The target is an HTH arsR-type domain-containing protein from Pseudomonadota.

Target sequence: MVKYPASQLDRTFSALVDPTRRAILARLEREPGLSVTEIARPLPLKLPAVMKHLDVLSDAGLIARTKSGRTVSVELVAGPMEEAMAWLRRYERFWSASLDRLADLVEGEEG
Starting binder, a minibinder of 89 residues: SEKLDEAIEILKEIKEKVSKQNGEGKEEAKELLDLMIKKVERYKNGEIERTEATGKVALNLILVNDFISKELQEYFSEKSDEIMDLIRS

Predicted structure:
Amino acid sequence: MVKYPASQLDRTFSALVDPTRRAILARLEREPGLSVTEIARPLPLKLPAVMKHLDVLSDAGLIARTKSGRTVSVELVAGPMEEAMAWLRRYERFWSASLDRLADLVEGEEG
Amino acid sequence: SEKLDEAIEILKEIKEKVSKQNGEGKEEAKELLDLMIKKVERYKNGEIERTEATGKVALNLILVNDFISKELQEYFSEKSDEIMDLIRS
Repeated sequence: MVKYPASQLDRTFSALVDPTRRAILARLEREPGLSVTEIARPLPLKLPAVMKHLDVLSDAGLIARTKSGRTVSVELVAGPMEEAMAWLRRYERFWSASLDRLADLVEGEEG
Repeated sequence: SEKLDEAIEILKEIKEKVSKQNGEGKEEAKELLDLMIKKVERYKNGEIERTEATGKVALNLILVNDFISKELQEYFSEKSDEIMDLIRS
């Protein structure tokens, strides 16, 4: 079975459905530039599990990791979130407009 | 601009409602809302680009939802849409 690759938008939404990943993002917004170790410390997870979460966030383009010596710091990247919200808003307007046109057709058809 | 001022006022209204809720998350939500207000102010002043402002506000609006009561979530959802319209226009 042929499967189409996930879009950047799909990866962004998939990354955001997990509450642990949202907690990581909220913390990075409040405290920019934390190390991987600092991110992991308060979480009830072992480091490999935290790294998998960070991999998912990185693949979605929501974070960037920078290595300096032995330290890996993590930064938020805002662009993918703006695109996700733009898509949701275009979809909502499309749906709302289609409902309005249908209502107009039903009500105005009596002419 | 007037639209960015209106977005800031809505964020402040949300912050007031959050301040009155009980339970965990109140302080986290207020902090994220303050960061959003600051980002919109910086965009209004030309200090950051539009993409940075809209991306950060959009992310923080989603993150705030984890810290507010169910009673506020519908109100917050409606206001989030309005905020993004104002910032993008």

Every structure and every effect on binding described here was computed, the effects coming from how a structure prediction model scored each interface; nothing was measured, and whether any of these designs really binds is unknown.

The first variant carried Asn60→Thr, in the binder's third helix. It was predicted to be deleterious, so the starting design remained the best design so far. The edit swaps an amide side chain for a smaller one with a hydroxyl and a methyl group. The model did not settle on a dependable placement of the binder on the target, either before or after the edit, so no contact can be cited to explain the drop.

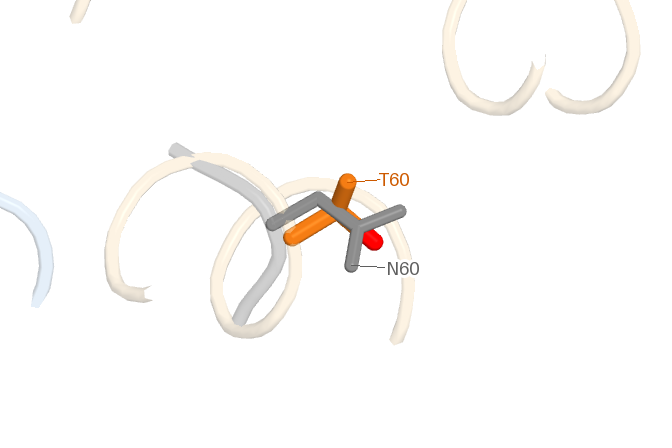
Close-up of Asn60→Thr, with the old side chain in gray, the new one in orange and the target in blue, though no target residue is close enough to be drawn. Dashes in these pictures mark polar contacts in a single prediction; only those that persist from model to model count as bonds in the text.

The next variant tested Met84→Lys, in the fourth helix, again on the starting design. Predicted affinity decreased, and the edit was dropped. A flexible, nonpolar side chain had given way to a flexible, positively charged one. With no trustworthy placement for either version, the contacts can't say whether the charge itself was the problem.

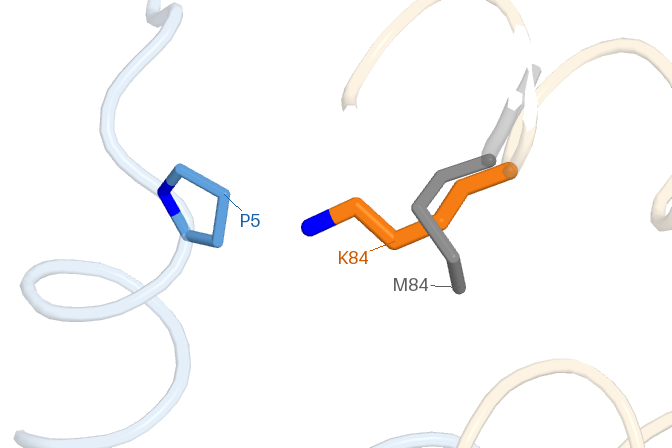
Close-up of Met84→Lys, with the target's Pro5 drawn.

Back in helix 3, Leu63→Asp replaced a greasy side chain with a shorter, negatively charged one. By the model, this variant was less likely to bind, and leucine was kept. Aspartate is costly to bury away from water, which may be part of the reason, but the binder's position was too uncertain to show what surrounded residue 63.

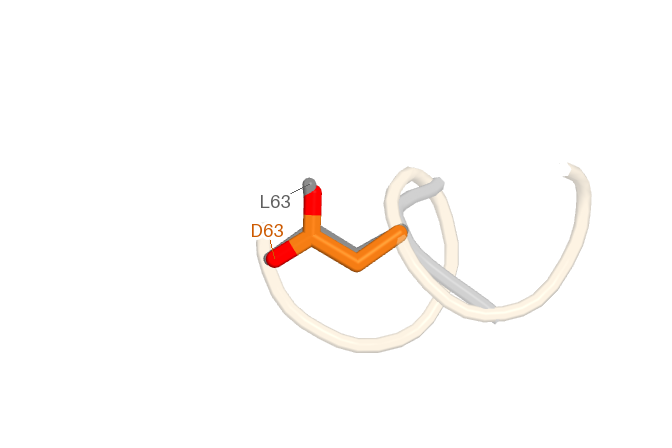
Close-up of Leu63→Asp, with no target residue close enough to be drawn.

Leu59→Val, one helical turn before residue 63, was a much gentler change: both side chains are nonpolar, and valine is simply shorter and branches closer to the backbone. Even so, it was predicted to be deleterious, and the best design so far did not change. Lost reach is a possible cause, though no reliable contacts were available to test the idea.

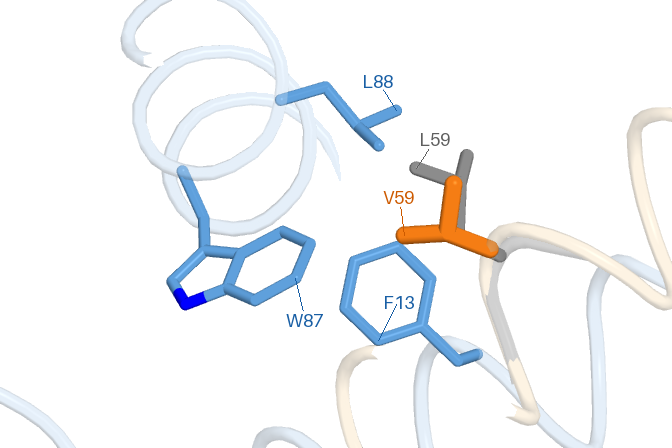
Close-up of Leu59→Val, with the target's Phe13, Trp87 and Leu88 drawn.

Position 60 was then tried a second time, with Asn60→His. This edit was predicted to be neutral, and since it brought no gain, asparagine stayed in place. Histidine, like asparagine, is polar and can hydrogen-bond, while adding an aromatic ring. That shared polarity may be why it was tolerated better than threonine, but threonine is polar too, and the uncertain placement leaves the difference open.

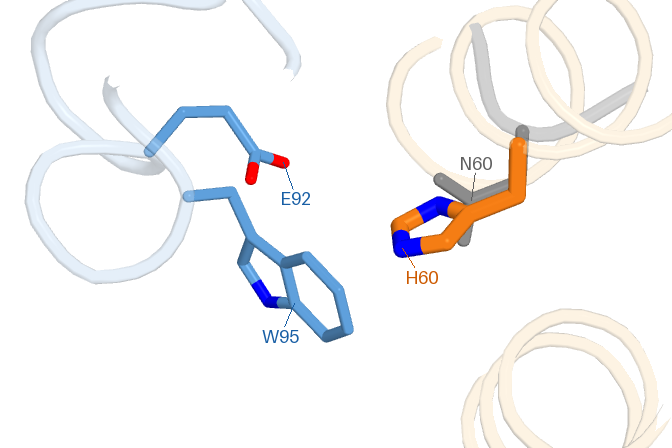
Close-up of Asn60→His, with the target's Glu92 and Trp95 drawn.

The variant with Ile62→Leu, also in helix 3, kept the same number of carbon atoms and only moved the branch point. Predicted affinity decreased nonetheless, and isoleucine was retained. The result suggests that shape matters here, not just greasiness, but without a confident placement it is unclear whether the side chain was serving the target or the binder's own core.

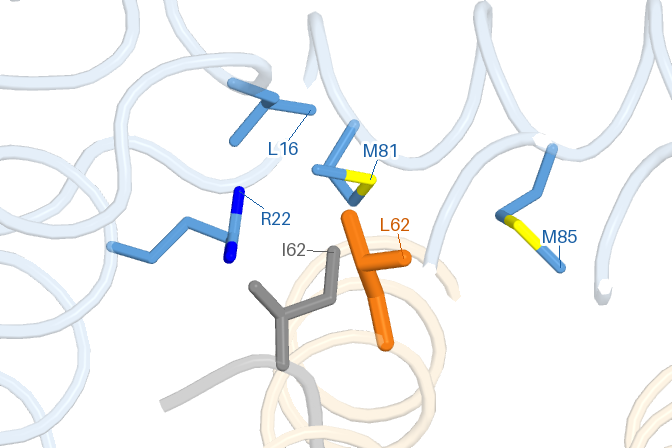
Close-up of Ile62→Leu, with the target's Leu16, Arg22, Met81 and Met85 drawn.

Ile62→Val kept the branch next to the backbone and removed one carbon instead. This too was less likely to bind, by the model, and the best design so far stood. Taken with the leucine variant, it hints that this spot is sensitive to both shape and size. No dependable contacts were there to back that up.

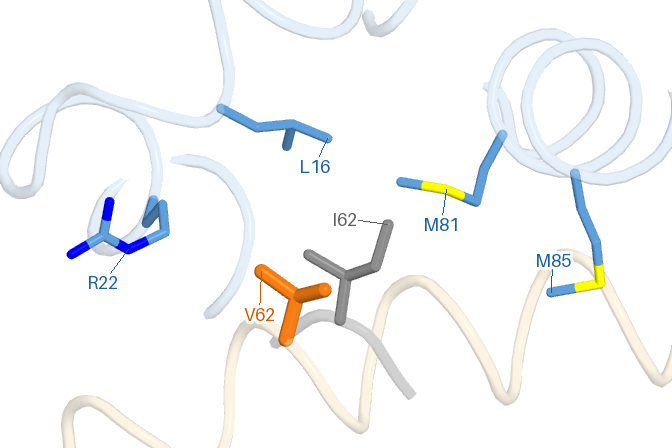
Close-up of Ile62→Val, with the target's Leu16, Arg22, Met81 and Met85 drawn.

Ala58→Val, still in helix 3, put a small branched side chain where there had been only a methyl group. The edit was predicted to be deleterious and was not carried forward. Extra nonpolar surface often helps an interface, yet here it did not, and the unsettled placement offers no explanation.

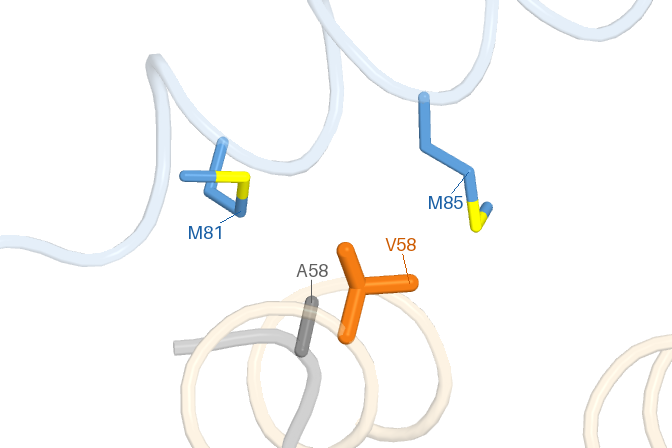
Close-up of Ala58→Val, with the target's Met81 and Met85 drawn.

Glu28→Asn moved to helix 2 and traded a negative charge for a shorter, neutral amide. Predicted affinity decreased, and glutamate was kept. Losing the charge could matter next to a positively charged partner, but the model gave no firm contact for either residue, so this is only a guess.

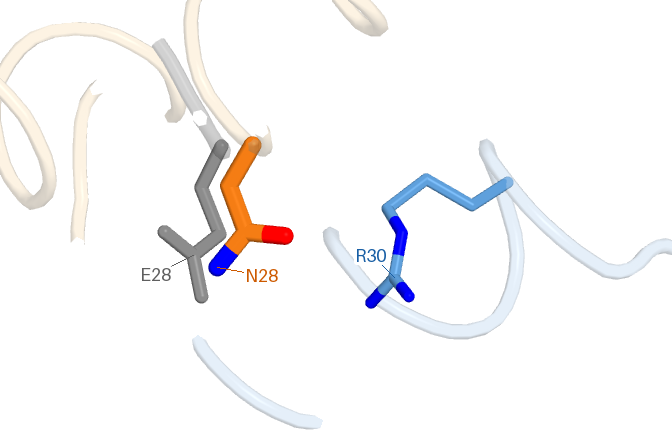
Close-up of Glu28→Asn, with the target's Arg30 drawn.

Ala58→Phe returned to position 58 with a large aromatic ring. This variant was more likely to bind, by the model, and became the best design so far. The model now settled on a confident placement, in which the binder's Phe58 lay against the target's Met81, Ala84, Met85 and Leu88. A broad ring probably suits this nonpolar patch because it can cover several of those side chains at once, which neither alanine nor the short valine could do as well.

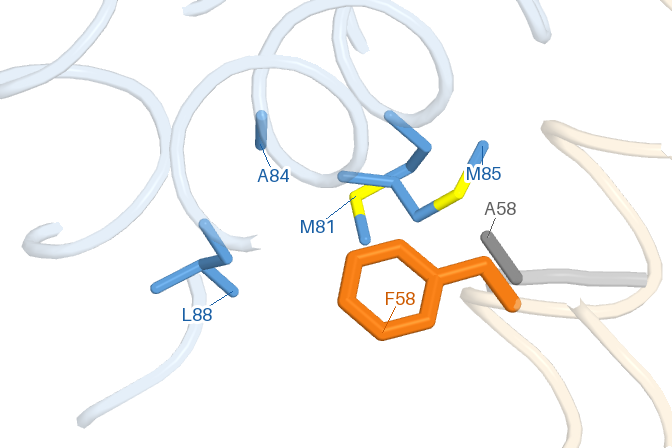
Close-up of Ala58→Phe, with the target's Met81, Ala84, Met85 and Leu88 drawn.

Arg88→Leu, added to the Phe58 design, changed a long, positively charged side chain near the end of helix 4 into a nonpolar one. Predicted affinity increased by a large margin, and the edit was carried forward. The binder's Arg88 had formed a salt bridge with the target's Glu82 and lain against Met85. Leu88 gave up the salt bridge, kept the contact with Met85 and added one with the target's Arg89. Elsewhere, the binder's Thr51 and Thr54 now hydrogen-bonded to Glu82, and Thr51 touched Ala78. The likely reason is that leucine is the better match for nonpolar Met85, while the two threonines took over as partners for Glu82.

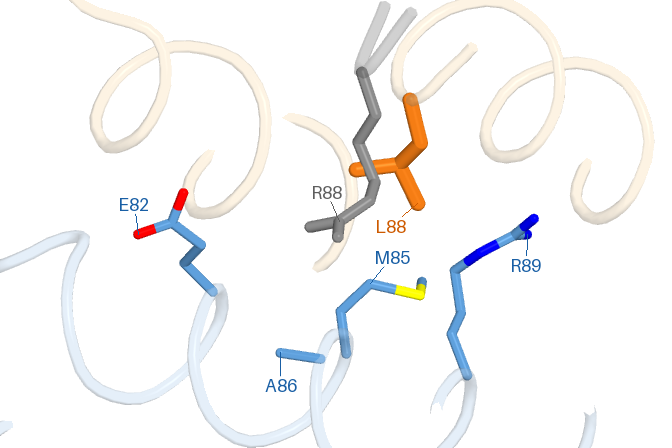
Close-up of Arg88→Leu, with the target's Glu82, Met85, Ala86 and Arg89 drawn.

Arg50→Tyr, at the start of helix 3, replaced a positive charge with an aromatic ring carrying a hydroxyl group. It was predicted to be deleterious, so the Phe58/Leu88 design remained the best so far. Arg50 had made only marginal contact with the target's Glu82, and Tyr50 lay against it more fully. In exchange, the hydrogen bonds from Thr51 and Thr54 to Glu82 disappeared, as did the contact between the binder's Phe67 and the target's Ala26. Losing those polar contacts to a charged residue probably outweighed what the ring gained.

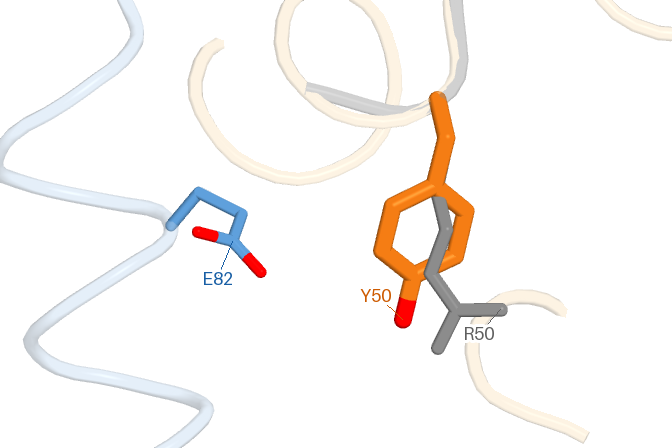
Close-up of Arg50→Tyr, with the target's Glu82 drawn.

Lys56→Arg kept the positive charge in helix 3 but changed the group that carries it. The edit was predicted to be beneficial and joined the best design so far. Lys56 had rested against the target's Leu76 and Ala78; Arg56 kept both contacts and added a salt bridge with Glu29. The binder's Asp85 also ended up near the target's Glu92, a pairing of like charges that should be mildly unfavorable. The new salt bridge is the most plausible source of the gain.

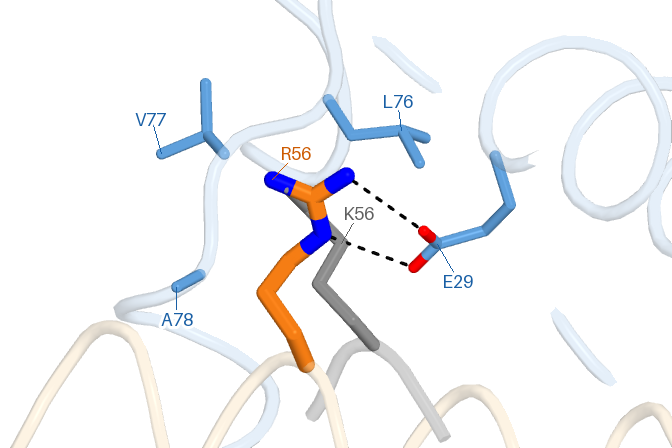
Close-up of Lys56→Arg, with the target's Glu29, Leu76, Val77 and Ala78 drawn.

Phe58→Ile tested whether a smaller, branched, nonpolar side chain could stand in for the ring. Predicted affinity decreased by a large margin, and phenylalanine stayed. Ile58 still touched the target's Met81 and Met85 but no longer reached Ala84 or Leu88, and Thr51 lost its contact with Ala78. Some changes ought to have helped: the binder's Arg50 and Asp81 formed salt bridges with the target's Glu82 and Arg89, and Asp85 was no longer close to Glu92. They did not make up the difference, which suggests that the ring's wide nonpolar coverage counts for more.

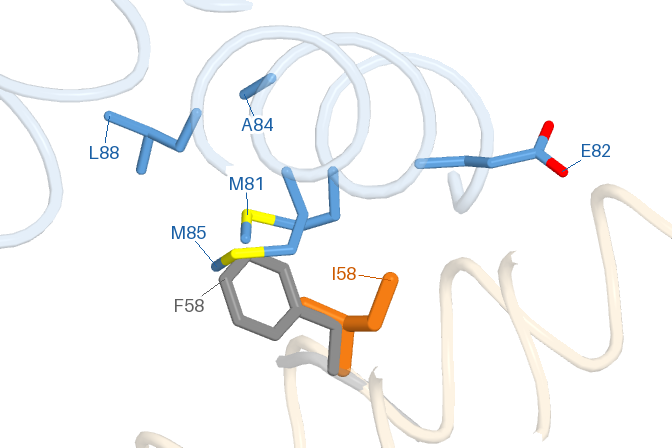
Close-up of Phe58→Ile, with the target's Met81, Glu82, Ala84, Met85 and Leu88 drawn.

Leu63→Asp was then tried again, this time on a design with a confident placement. By the model, the variant was far less likely to bind, and leucine was kept once more. Leu63 had been lying against the target's Arg22, Leu25 and Ala26. With aspartate there, the binder was placed differently on the target, and Asp63 instead formed a salt bridge with Arg101 and a hydrogen bond to Ser98. A charged side chain is a poor match for Leu25 and Ala26, which may be why the original placement was abandoned.

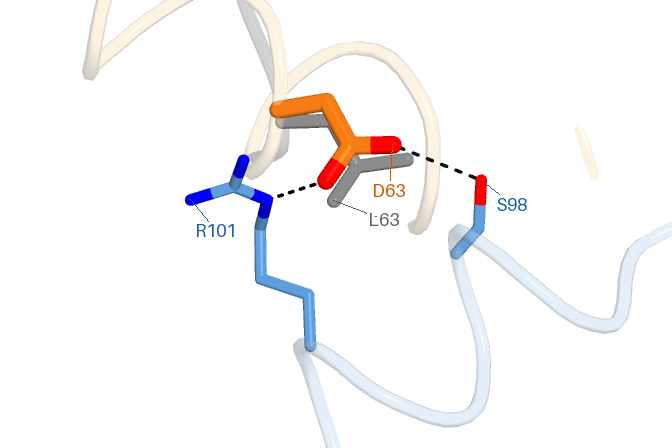
Close-up of Leu63→Asp in the later design, with the target's Ser98 and Arg101 drawn.

Leu59→Tyr placed a large ring with a hydroxyl group where leucine had touched the target's Leu76 and Met81. It was predicted to be strongly deleterious, and the best design so far was left unchanged. On contacts alone this is surprising: Tyr59 kept both of those neighbors, added Leu25 and Leu62, and hydrogen-bonded to the backbone of Leu62 and Val77. The only listed loss was Thr51's contact with Ala78. The contacts don't account for so large a drop; tyrosine's bulk may impose a strain that they don't show.

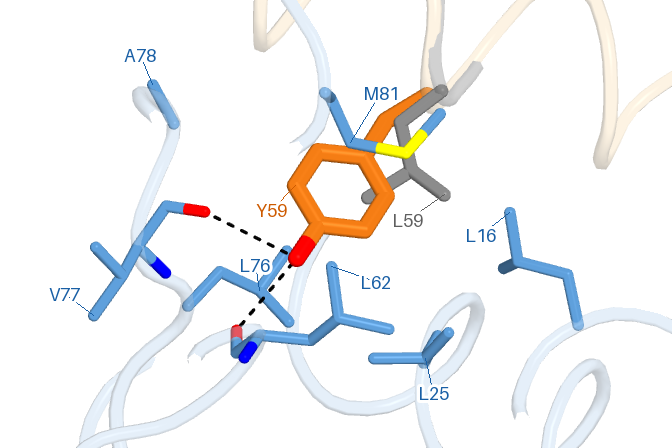
Close-up of Leu59→Tyr, with the target's Leu16, Leu25, Leu62, Leu76, Val77, Ala78 and Met81 drawn.

The best design overall is therefore the one carrying Ala58→Phe/Arg88→Leu/Lys56→Arg, with a predicted affinity far above that of the starting design.

Final binder: SEKLDEAIEILKEIKEKVSKQNGEGKEEAKELLDLMIKKVERYKNGEIERTEATGRVFLNLILVNDFISKELQEYFSEKSDEIMDLILS

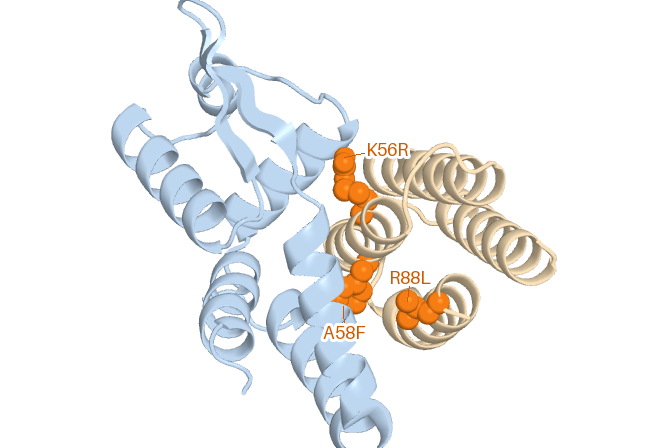
The whole final complex, with the target in pale blue, the binder in pale orange and the side chains that differ from the starting design as orange spheres.

What this target seems to want, as far as the predictions go, is a binder whose third helix presents a nonpolar face edged with well-placed polar groups. Position 58 favors phenylalanine, which covers Met81, Ala84, Met85 and Leu88; valine and isoleucine, though nonpolar, both fared poorly there. Position 59 favors leucine against Leu76 and Met81, with shorter valine and bulkier tyrosine both disfavored. Position 63 also favors leucine, beside Arg22, Leu25 and Ala26, and aspartate did badly there in two different designs. In helix 4, leucine at 88 is favored over arginine, and methionine at 84, which meets Met85, over lysine.

Around that face, the predictions favor side chains that answer the target's charges. Arginine at 56 pairs with Glu29 and was preferred to lysine. Asparagine at 60 hydrogen-bonds to Glu29 in the final model; threonine was worse there and histidine about equal, though both were judged before the placement was settled. Thr51 and Thr54 hydrogen-bond to Glu82, Glu31 pairs with Arg30, and Asp66 with Arg22, but none of these four was varied, so their worth is inferred from contacts alone. Isoleucine at 62 and glutamate at 28 are also best left alone, for reasons the contacts don't reveal.

The things to avoid are a charge facing Leu25 and Ala26, a branched side chain too short to span the methionine patch, and edits near Glu82 that cost the threonines their hydrogen bonds. More contacts did not always mean a better prediction, as tyrosine at 59 showed.